# Changes to a minibinder against a ribosome-associated protein

The target was a ribosome-associated protein from Desulfuromonadaceae.

Target sequence: MNQRWYNDEPPTEGRGRSAKKRAAEAVEELAKRLVALPEAACRKLPLSADLRKELQLARDTEAMGARKRQVKHFAGEMRRREEEIEAIQTFLEGTDQVNLQARREFHHLEELRDRLCEPATFAEALDEAMQACPSLDRETLSGLARSVHSSADKRAAREIFRRLRDGAVKS

Starting binder sequence: MKEEIRRRLAEEFPLLSPELIDAAIDRQYAELGEEESGAEFEDPEDLAEVVYDLAFLFLRVYERLRQ

Predicted structure:
């Protein structure tokens, strides 16, 4: 390394130090996220061999205090590798978008199922479901919904959700 | 329960790797445990069905975005 220690203090140190602190905290939060990922997701991370070893050490550390120290060490290694941080963030943004969209779709299907299961909103919800997913079987959905209306049939309510989910091919 | 979920998802997504399917399942269990730990899920079968549905939608969205 050539001149990393010579770094002159900028005239606006207060403003620059606040930005540096925020950046360091952001990298530490990213490190915590990576340590918490499922193993298959970790395997696909765009990590150099050195960062991958550090990540695995932090993940394998079970004692709470030692784990916190290992996570901070991992974050420190990441801070020196700006291009790798960018690649990791790009990968995670794609995965987070998938998860956010899946959660939105789940909640939409729950709402539609609940409206099908309520007699007052059933007819409108059925039309909405059929318009969104023409491949659905209207009579099967109606039969399931009537079972929920008449007997609070939990199994029928779950089956309505599953059919809505499967029919959402072109949602 | 997790093994059954994995088997069902593997049938629905035969082109996706077993590791991706496992990751999707693990993610949903972790998020549900963190968010509303046990409030809605007294029955382990009810939790497993929600995990299946969420993992299914994650994998479906994943495939859709790859195409």

All structures and binding effects here were predicted by computation, and none was measured.

## p.Leu57Tyr

We begin in the binder's fourth helix, where p.Leu57Tyr made the modelled interaction much weaker. Leucine had nestled against the target's Ala102, Phe106, Leu109 and Arg165; with tyrosine, no reliable binding arrangement emerged. Perhaps the ring and its hydroxyl were too much for this largely nonpolar spot. The starting sequence remained our working design.

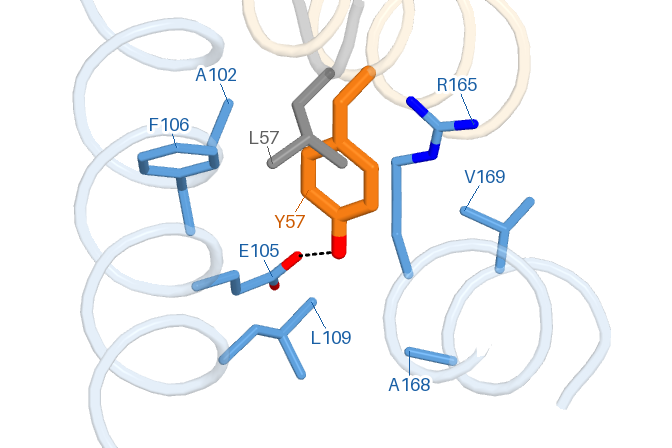
The binder's p.Leu57Tyr change is shown with the old side chain gray, the new one orange, and target residues including Ala102, Phe106, Leu109 and Arg165 blue. The close-ups each come from a single predicted structure, whose polar contacts are dashed; the text goes by what most predictions agree on, which may be fewer bonds.

## p.Phe58Thr

Next door, p.Phe58Thr weakened the modelled interaction. Phenylalanine had rested on the target's Val98 and Asn99, whereas threonine only grazed those residues and Ala102. The smaller side chain probably left too much surface uncovered, and a new contact between binder Leu57 and target Glu105 did not compensate. Phe58 stayed.

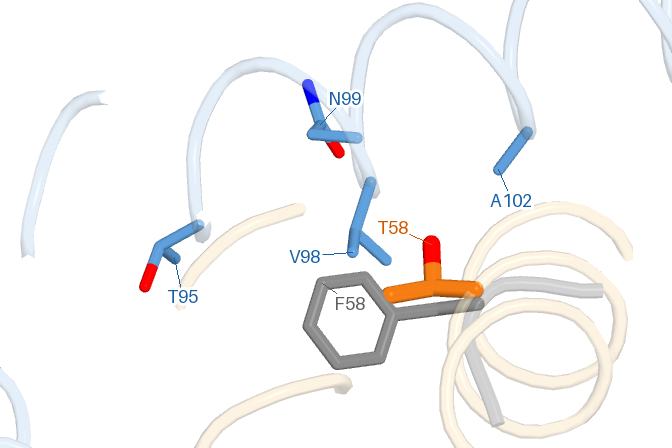
The p.Phe58Thr change is shown with target Thr95, Val98, Asn99 and Ala102.

## p.Glu19Met

Over in the second helix, p.Glu19Met left the modelled interaction about the same. Glutamate had only brushed the target's Ala40 and Arg43, while methionine lay against Pro46, Leu47 and Ser48. Notice that new packing did not automatically bring a gain. The change was not kept.

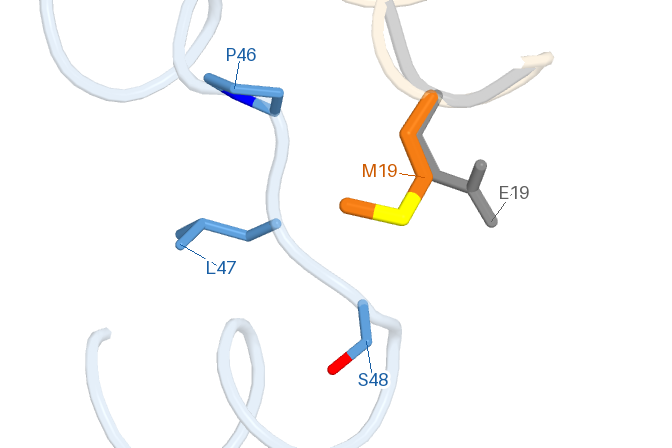
The p.Glu19Met change is shown near target Pro46, Leu47 and Ser48, with the old binder superimposed on the new pose.

## p.Glu31Leu

With p.Glu31Leu, also in the second helix, the modelled interaction became far weaker. Glutamate had hydrogen-bonded to the target's Asn99 and formed a salt bridge with Arg103. Leucine could do neither, which may explain why this variant could not be placed with confidence. Glu31 was retained.

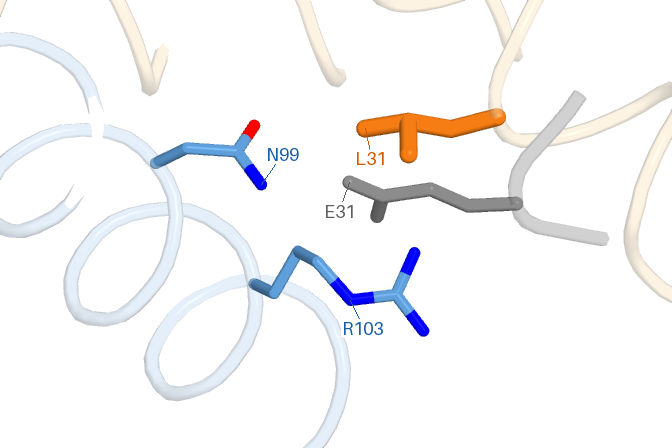
The p.Glu31Leu change appears beside target Asn99 and Arg103.

## p.Glu19Asp

Back at position 19, p.Glu19Asp made the modelled interaction stronger. Where glutamate had hardly reached the target, aspartate formed a salt bridge with its Arg43. The shorter side chain apparently positioned the same charge more usefully, although binder Arg27 also came near the like charge of target Arg33. This variant became the working design.

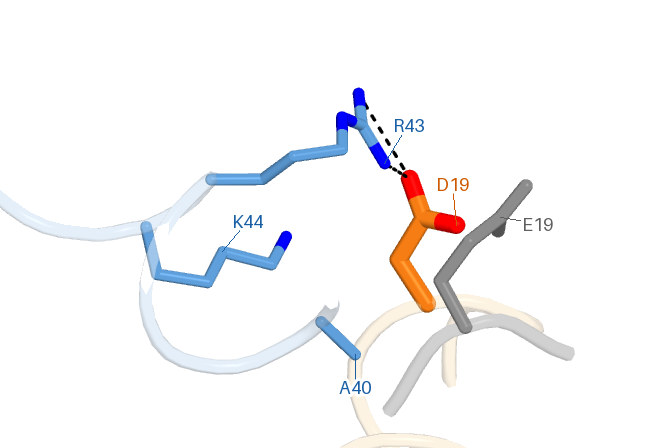
The p.Glu19Asp change is shown with target Ala40, Arg43 and Lys44.

## p.Glu42Gln

The loop change p.Glu42Gln had no appreciable effect on the modelled interaction. Neither side chain held a lasting contact with the target, so removing the charge presumably mattered little. The working design stood.

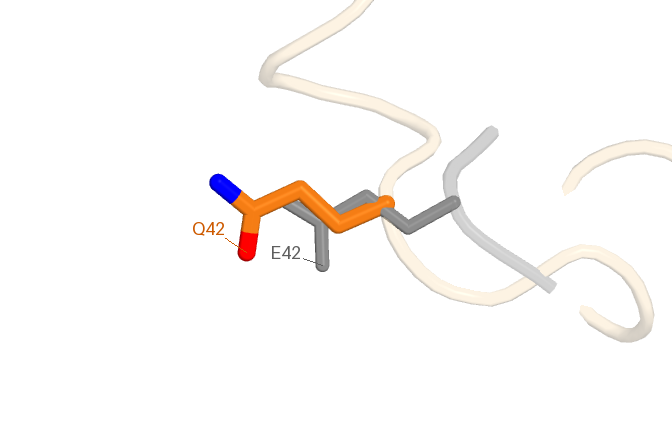
The p.Glu42Gln change is shown with no target residue close enough to draw.

## p.Asp53Ile

In the fourth helix, p.Asp53Ile sharply weakened the modelled interaction. Aspartate had lain against the target's Phe106 and Phe161 while forming a salt bridge with Arg165. Isoleucine touched the same residues but offered the arginine no polar partner, a likely cost even though binder Glu49 now paired with it. Binder Phe56 and Leu57 also lost some packing. The change was dropped.

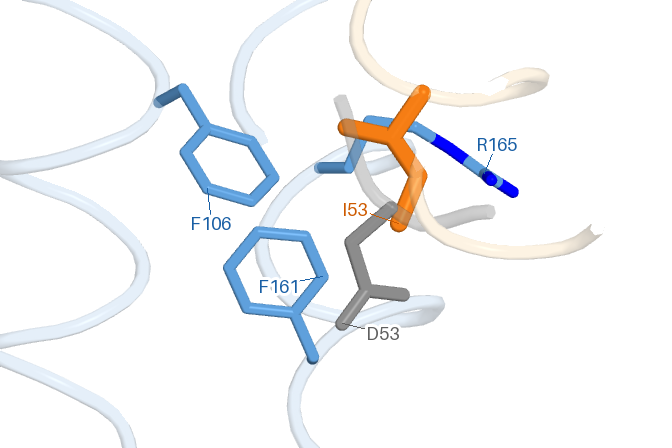
The p.Asp53Ile change appears with target Phe106, Phe161 and Arg165.

## p.Asp53Trp

At the same position, p.Asp53Trp left the modelled interaction far weaker, with no dependable pose. You might have expected tryptophan to suit the target's Phe106 and Phe161, but it added considerable bulk and gave up the salt bridge to Arg165. Either could have been responsible, and Asp53 stayed.

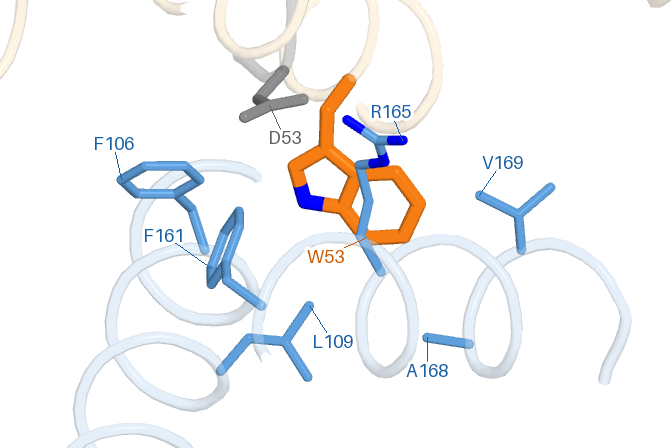
The p.Asp53Trp change is shown among target residues including Phe106, Phe161 and Arg165.

## p.Glu31His and p.Arg64Tyr

Together, p.Glu31His and p.Arg64Tyr made the modelled interaction much weaker. Histidine leaned on the target's Arg103 without glutamate's salt bridge or its hydrogen bond to Asn99. In the fourth helix, tyrosine lost arginine's salt bridge to target Glu105 and found no stable replacement. The binder also shifted. We could not divide the blame, and neither change was kept.

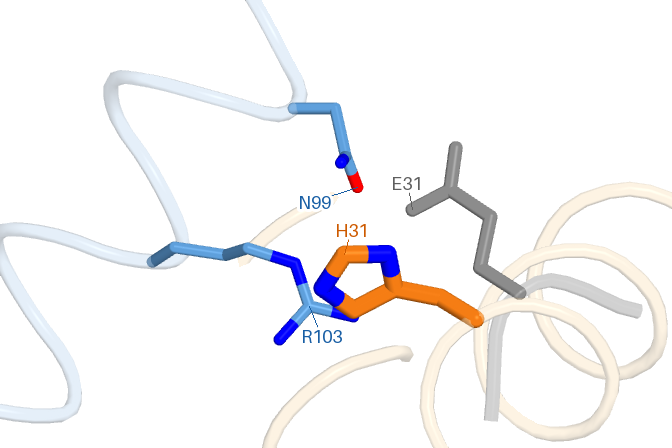
The p.Glu31His change is shown beside target Asn99 and Arg103.

## p.Asp26Leu and p.Leu54Asp

The modelled interaction weakened greatly under p.Asp26Leu and p.Leu54Asp, and no convincing pose remained. Asp26, in the second helix, had touched target Pro38; Leu54, in the fourth, had rested on target Arg103 and Phe106. Putting a negative charge against that aromatic ring was plausibly costly, but the pair did not isolate it. Both changes were discarded.

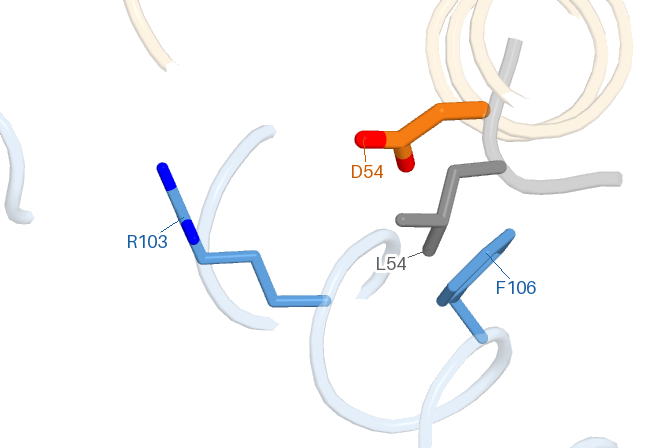
The p.Leu54Asp change appears with target Arg103 and Phe106.

## p.Leu54Lys

On its own, p.Leu54Lys gave a weaker modelled interaction. Lysine still touched target Phe106 but no longer Arg103, whose positive charge may have repelled it. The binder shifted, and its second helix lost contacts with target Pro38, Ala40 and Arg43, while gaining a hydrogen bond to Asn99. Leu54 remained.

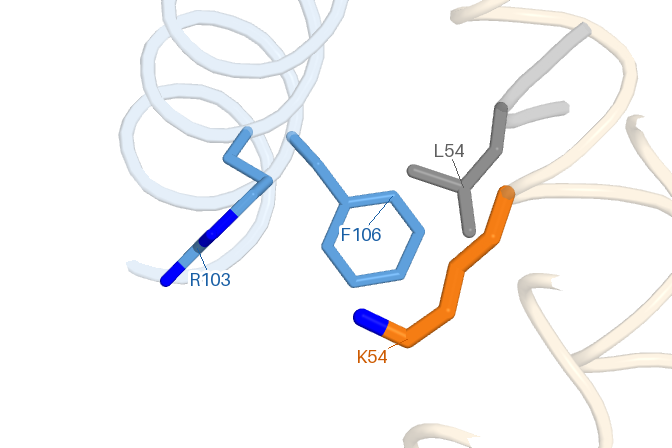
The p.Leu54Lys change is shown with target Arg103 and Phe106.

## p.Ala23Arg and p.Arg60Lys

Combining p.Ala23Arg and p.Arg60Lys left the modelled interaction essentially unchanged. In the second helix, arginine traded alanine's packing on target Ala40 and Ala41 for a salt bridge with Glu93. In the fourth, lysine touched target Val169 as arginine had. Binder Asp46 gained a salt bridge and Asp19 lost its own, so gains and losses may have cancelled. Neither change went forward.

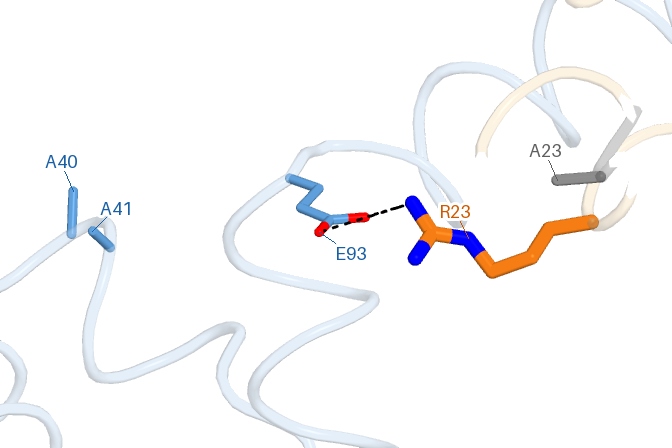
The p.Ala23Arg change appears with target Ala40, Ala41 and Glu93.

## p.Leu32Glu and p.Leu54Gly

With p.Leu32Glu and p.Leu54Gly, the modelled interaction was far weaker and the binder's placement uncertain. Leu32, in the second helix, had only skimmed target Arg103. Glycine at 54 removed the side chain that had covered target Arg103 and Phe106, and could also have loosened the helix. That made glycine the likelier cause, though not a proven one. The working design was unchanged.

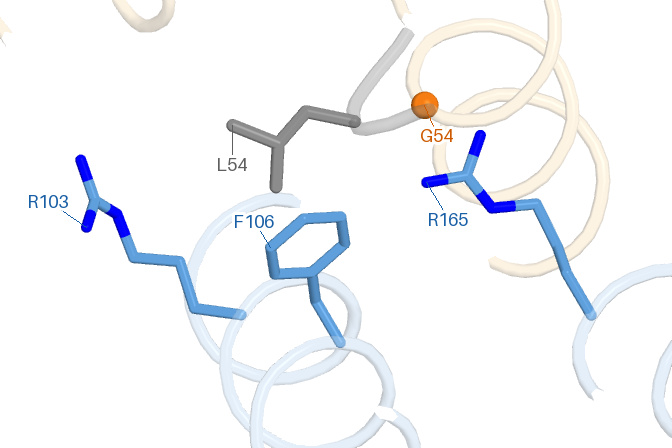
The p.Leu54Gly change is shown near target Arg103, Phe106 and Arg165.

## p.Asp53Gln

Returning to position 53, p.Asp53Gln strengthened the modelled interaction. Glutamine kept the packing on target Phe106 and Phe161 and replaced the salt bridge to Arg165 with a hydrogen bond. Recall isoleucine and tryptophan: this site seemed to want a slim polar partner, though not necessarily a charged one.

Binder Asp43 and Asp46 also gained salt bridges to target Lys154, and binder Glu45 a backbone hydrogen bond with target Arg158, although Asp19 lost its bridge. Gln53 joined Asp19 in the working design.

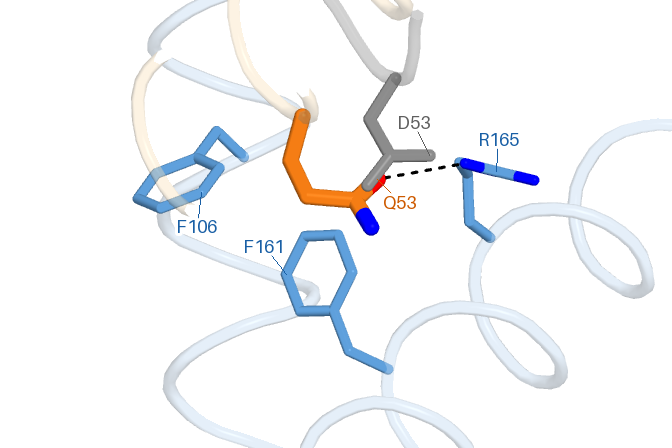
The p.Asp53Gln change appears with target Phe106, Phe161 and Arg165.

## p.Leu57Ile

After p.Leu57Ile, the modelled interaction was about as strong as before. Isoleucine kept leucine's contacts with target Ala102, Glu105, Phe106 and Arg165, and exchanged Leu109 for Phe161. Set beside tyrosine, this suggested that a medium-sized aliphatic side chain mattered more than its exact branching. Leu57 stayed.

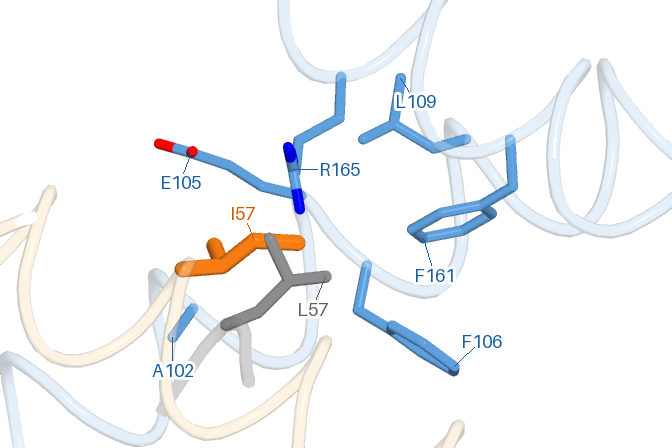
The p.Leu57Ile change is shown among target residues including Ala102, Phe106, Leu109 and Phe161.

## p.Arg60Tyr

Further along that helix, p.Arg60Tyr made little difference to the modelled interaction. Both side chains lay on target Val169, and the hydrogen bond to the target backbone moved from Arg165 to Val169. Binder Arg64 lost its salt bridge to target Glu105 without a net penalty, hinting that this bridge was dispensable. The change was not adopted.

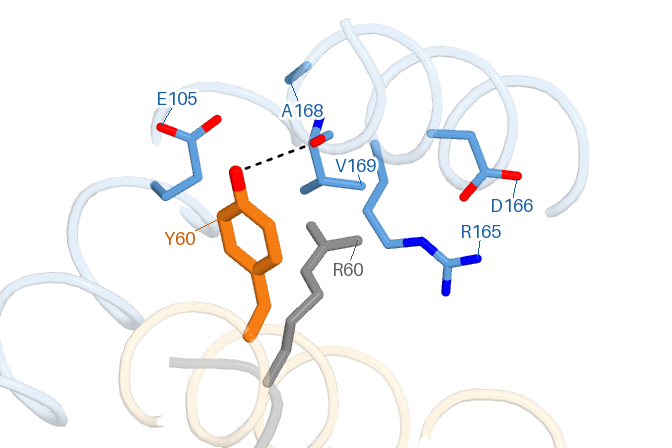
The p.Arg60Tyr change appears near target Glu105, Arg165 and Val169.

## p.Asp26Glu and p.Leu65Phe

The pair p.Asp26Glu and p.Leu65Phe produced a stronger modelled interaction. Asp26 had by now no consistent target contact, but the longer glutamate reached Pro38. Near the end of the fourth helix, Leu65 had scarcely met target Val98, whereas phenylalanine settled on Gln97 and Val98. Binder Asp19 also regained its bridge to target Arg43. Extra reach may have helped at either site, so neither change earned sole credit. Both entered the working design.

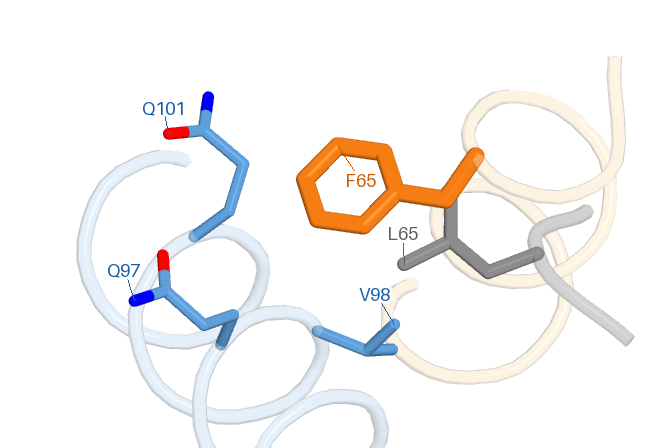
The p.Leu65Phe change is shown with target Gln97, Val98 and Gln101.

## p.Ile25Val

In the second helix, p.Ile25Val left the modelled interaction much as it was. Neither residue made a persistent target contact, so trimming the side chain probably had little to disturb at the interface. Ile25 was kept.

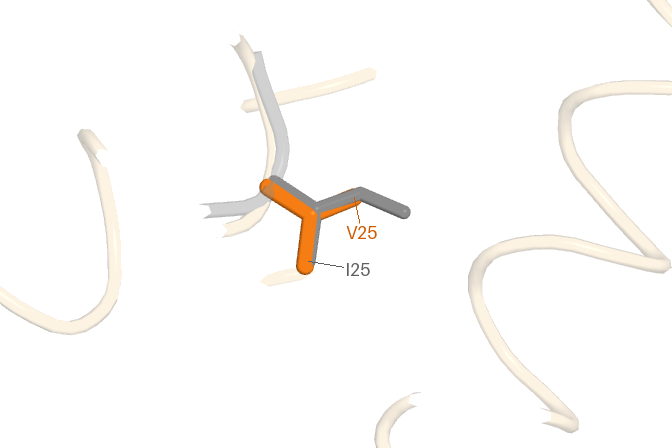
The p.Ile25Val change is shown with no target residue near enough to include.

## What this target asked of a binder

The best design carried p.Glu19Asp, p.Asp26Glu, p.Asp53Gln and p.Leu65Phe. Its modelled interaction was far stronger than the starting design's, and its interface was predicted with confidence.

Final binder sequence: MKEEIRRRLAEEFPLLSPDLIDAAIERQYAELGEEESGAEFEDPEDLAEVVYQLAFLFLRVYERFRQ

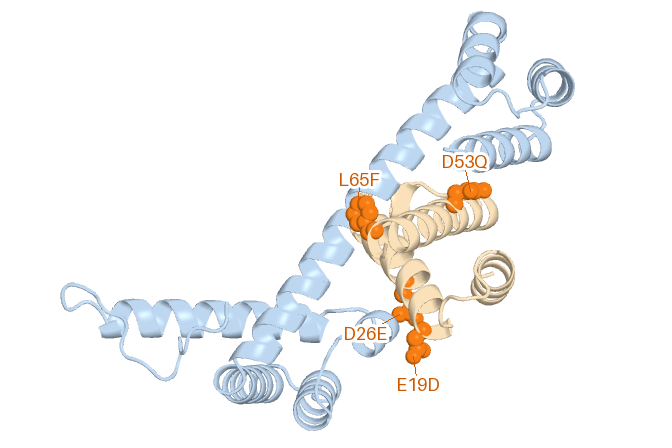
The whole final complex is shown with the target pale blue, the binder pale orange, and side chains that differ from the start as orange spheres.

So what should you take away? The predictions favored a nonpolar face on the binder's fourth helix: leucine at 54 against target Arg103 and Phe106, leucine or isoleucine at 57 against Ala102 and Phe106, and phenylalanine at 58 against Val98 and Asn99. Binder Val61, never varied, and Phe65 continued that face along target Val98.

Around it, they favored well-placed polar groups: glutamine at 53 for target Arg165, glutamate at 31 for Asn99 and Arg103, and aspartate at 19 for Arg43, although that last bridge came and went. Binder Asp43, Asp46 and Glu49, also untested, met the target's positive Lys154, Arg158 and Arg162. Glu26 and Phe65 were supported only as a pair, while positions 25, 42 and 60 tolerated the changes tried.

The predictions argued against tyrosine at 57, a small residue at 58, hydrophobic replacements at 31 or 53, and lysine at 54, with aspartate and glycine there also suspect. What they favored was close nonpolar packing that still left the target's neighboring arginines their polar partners.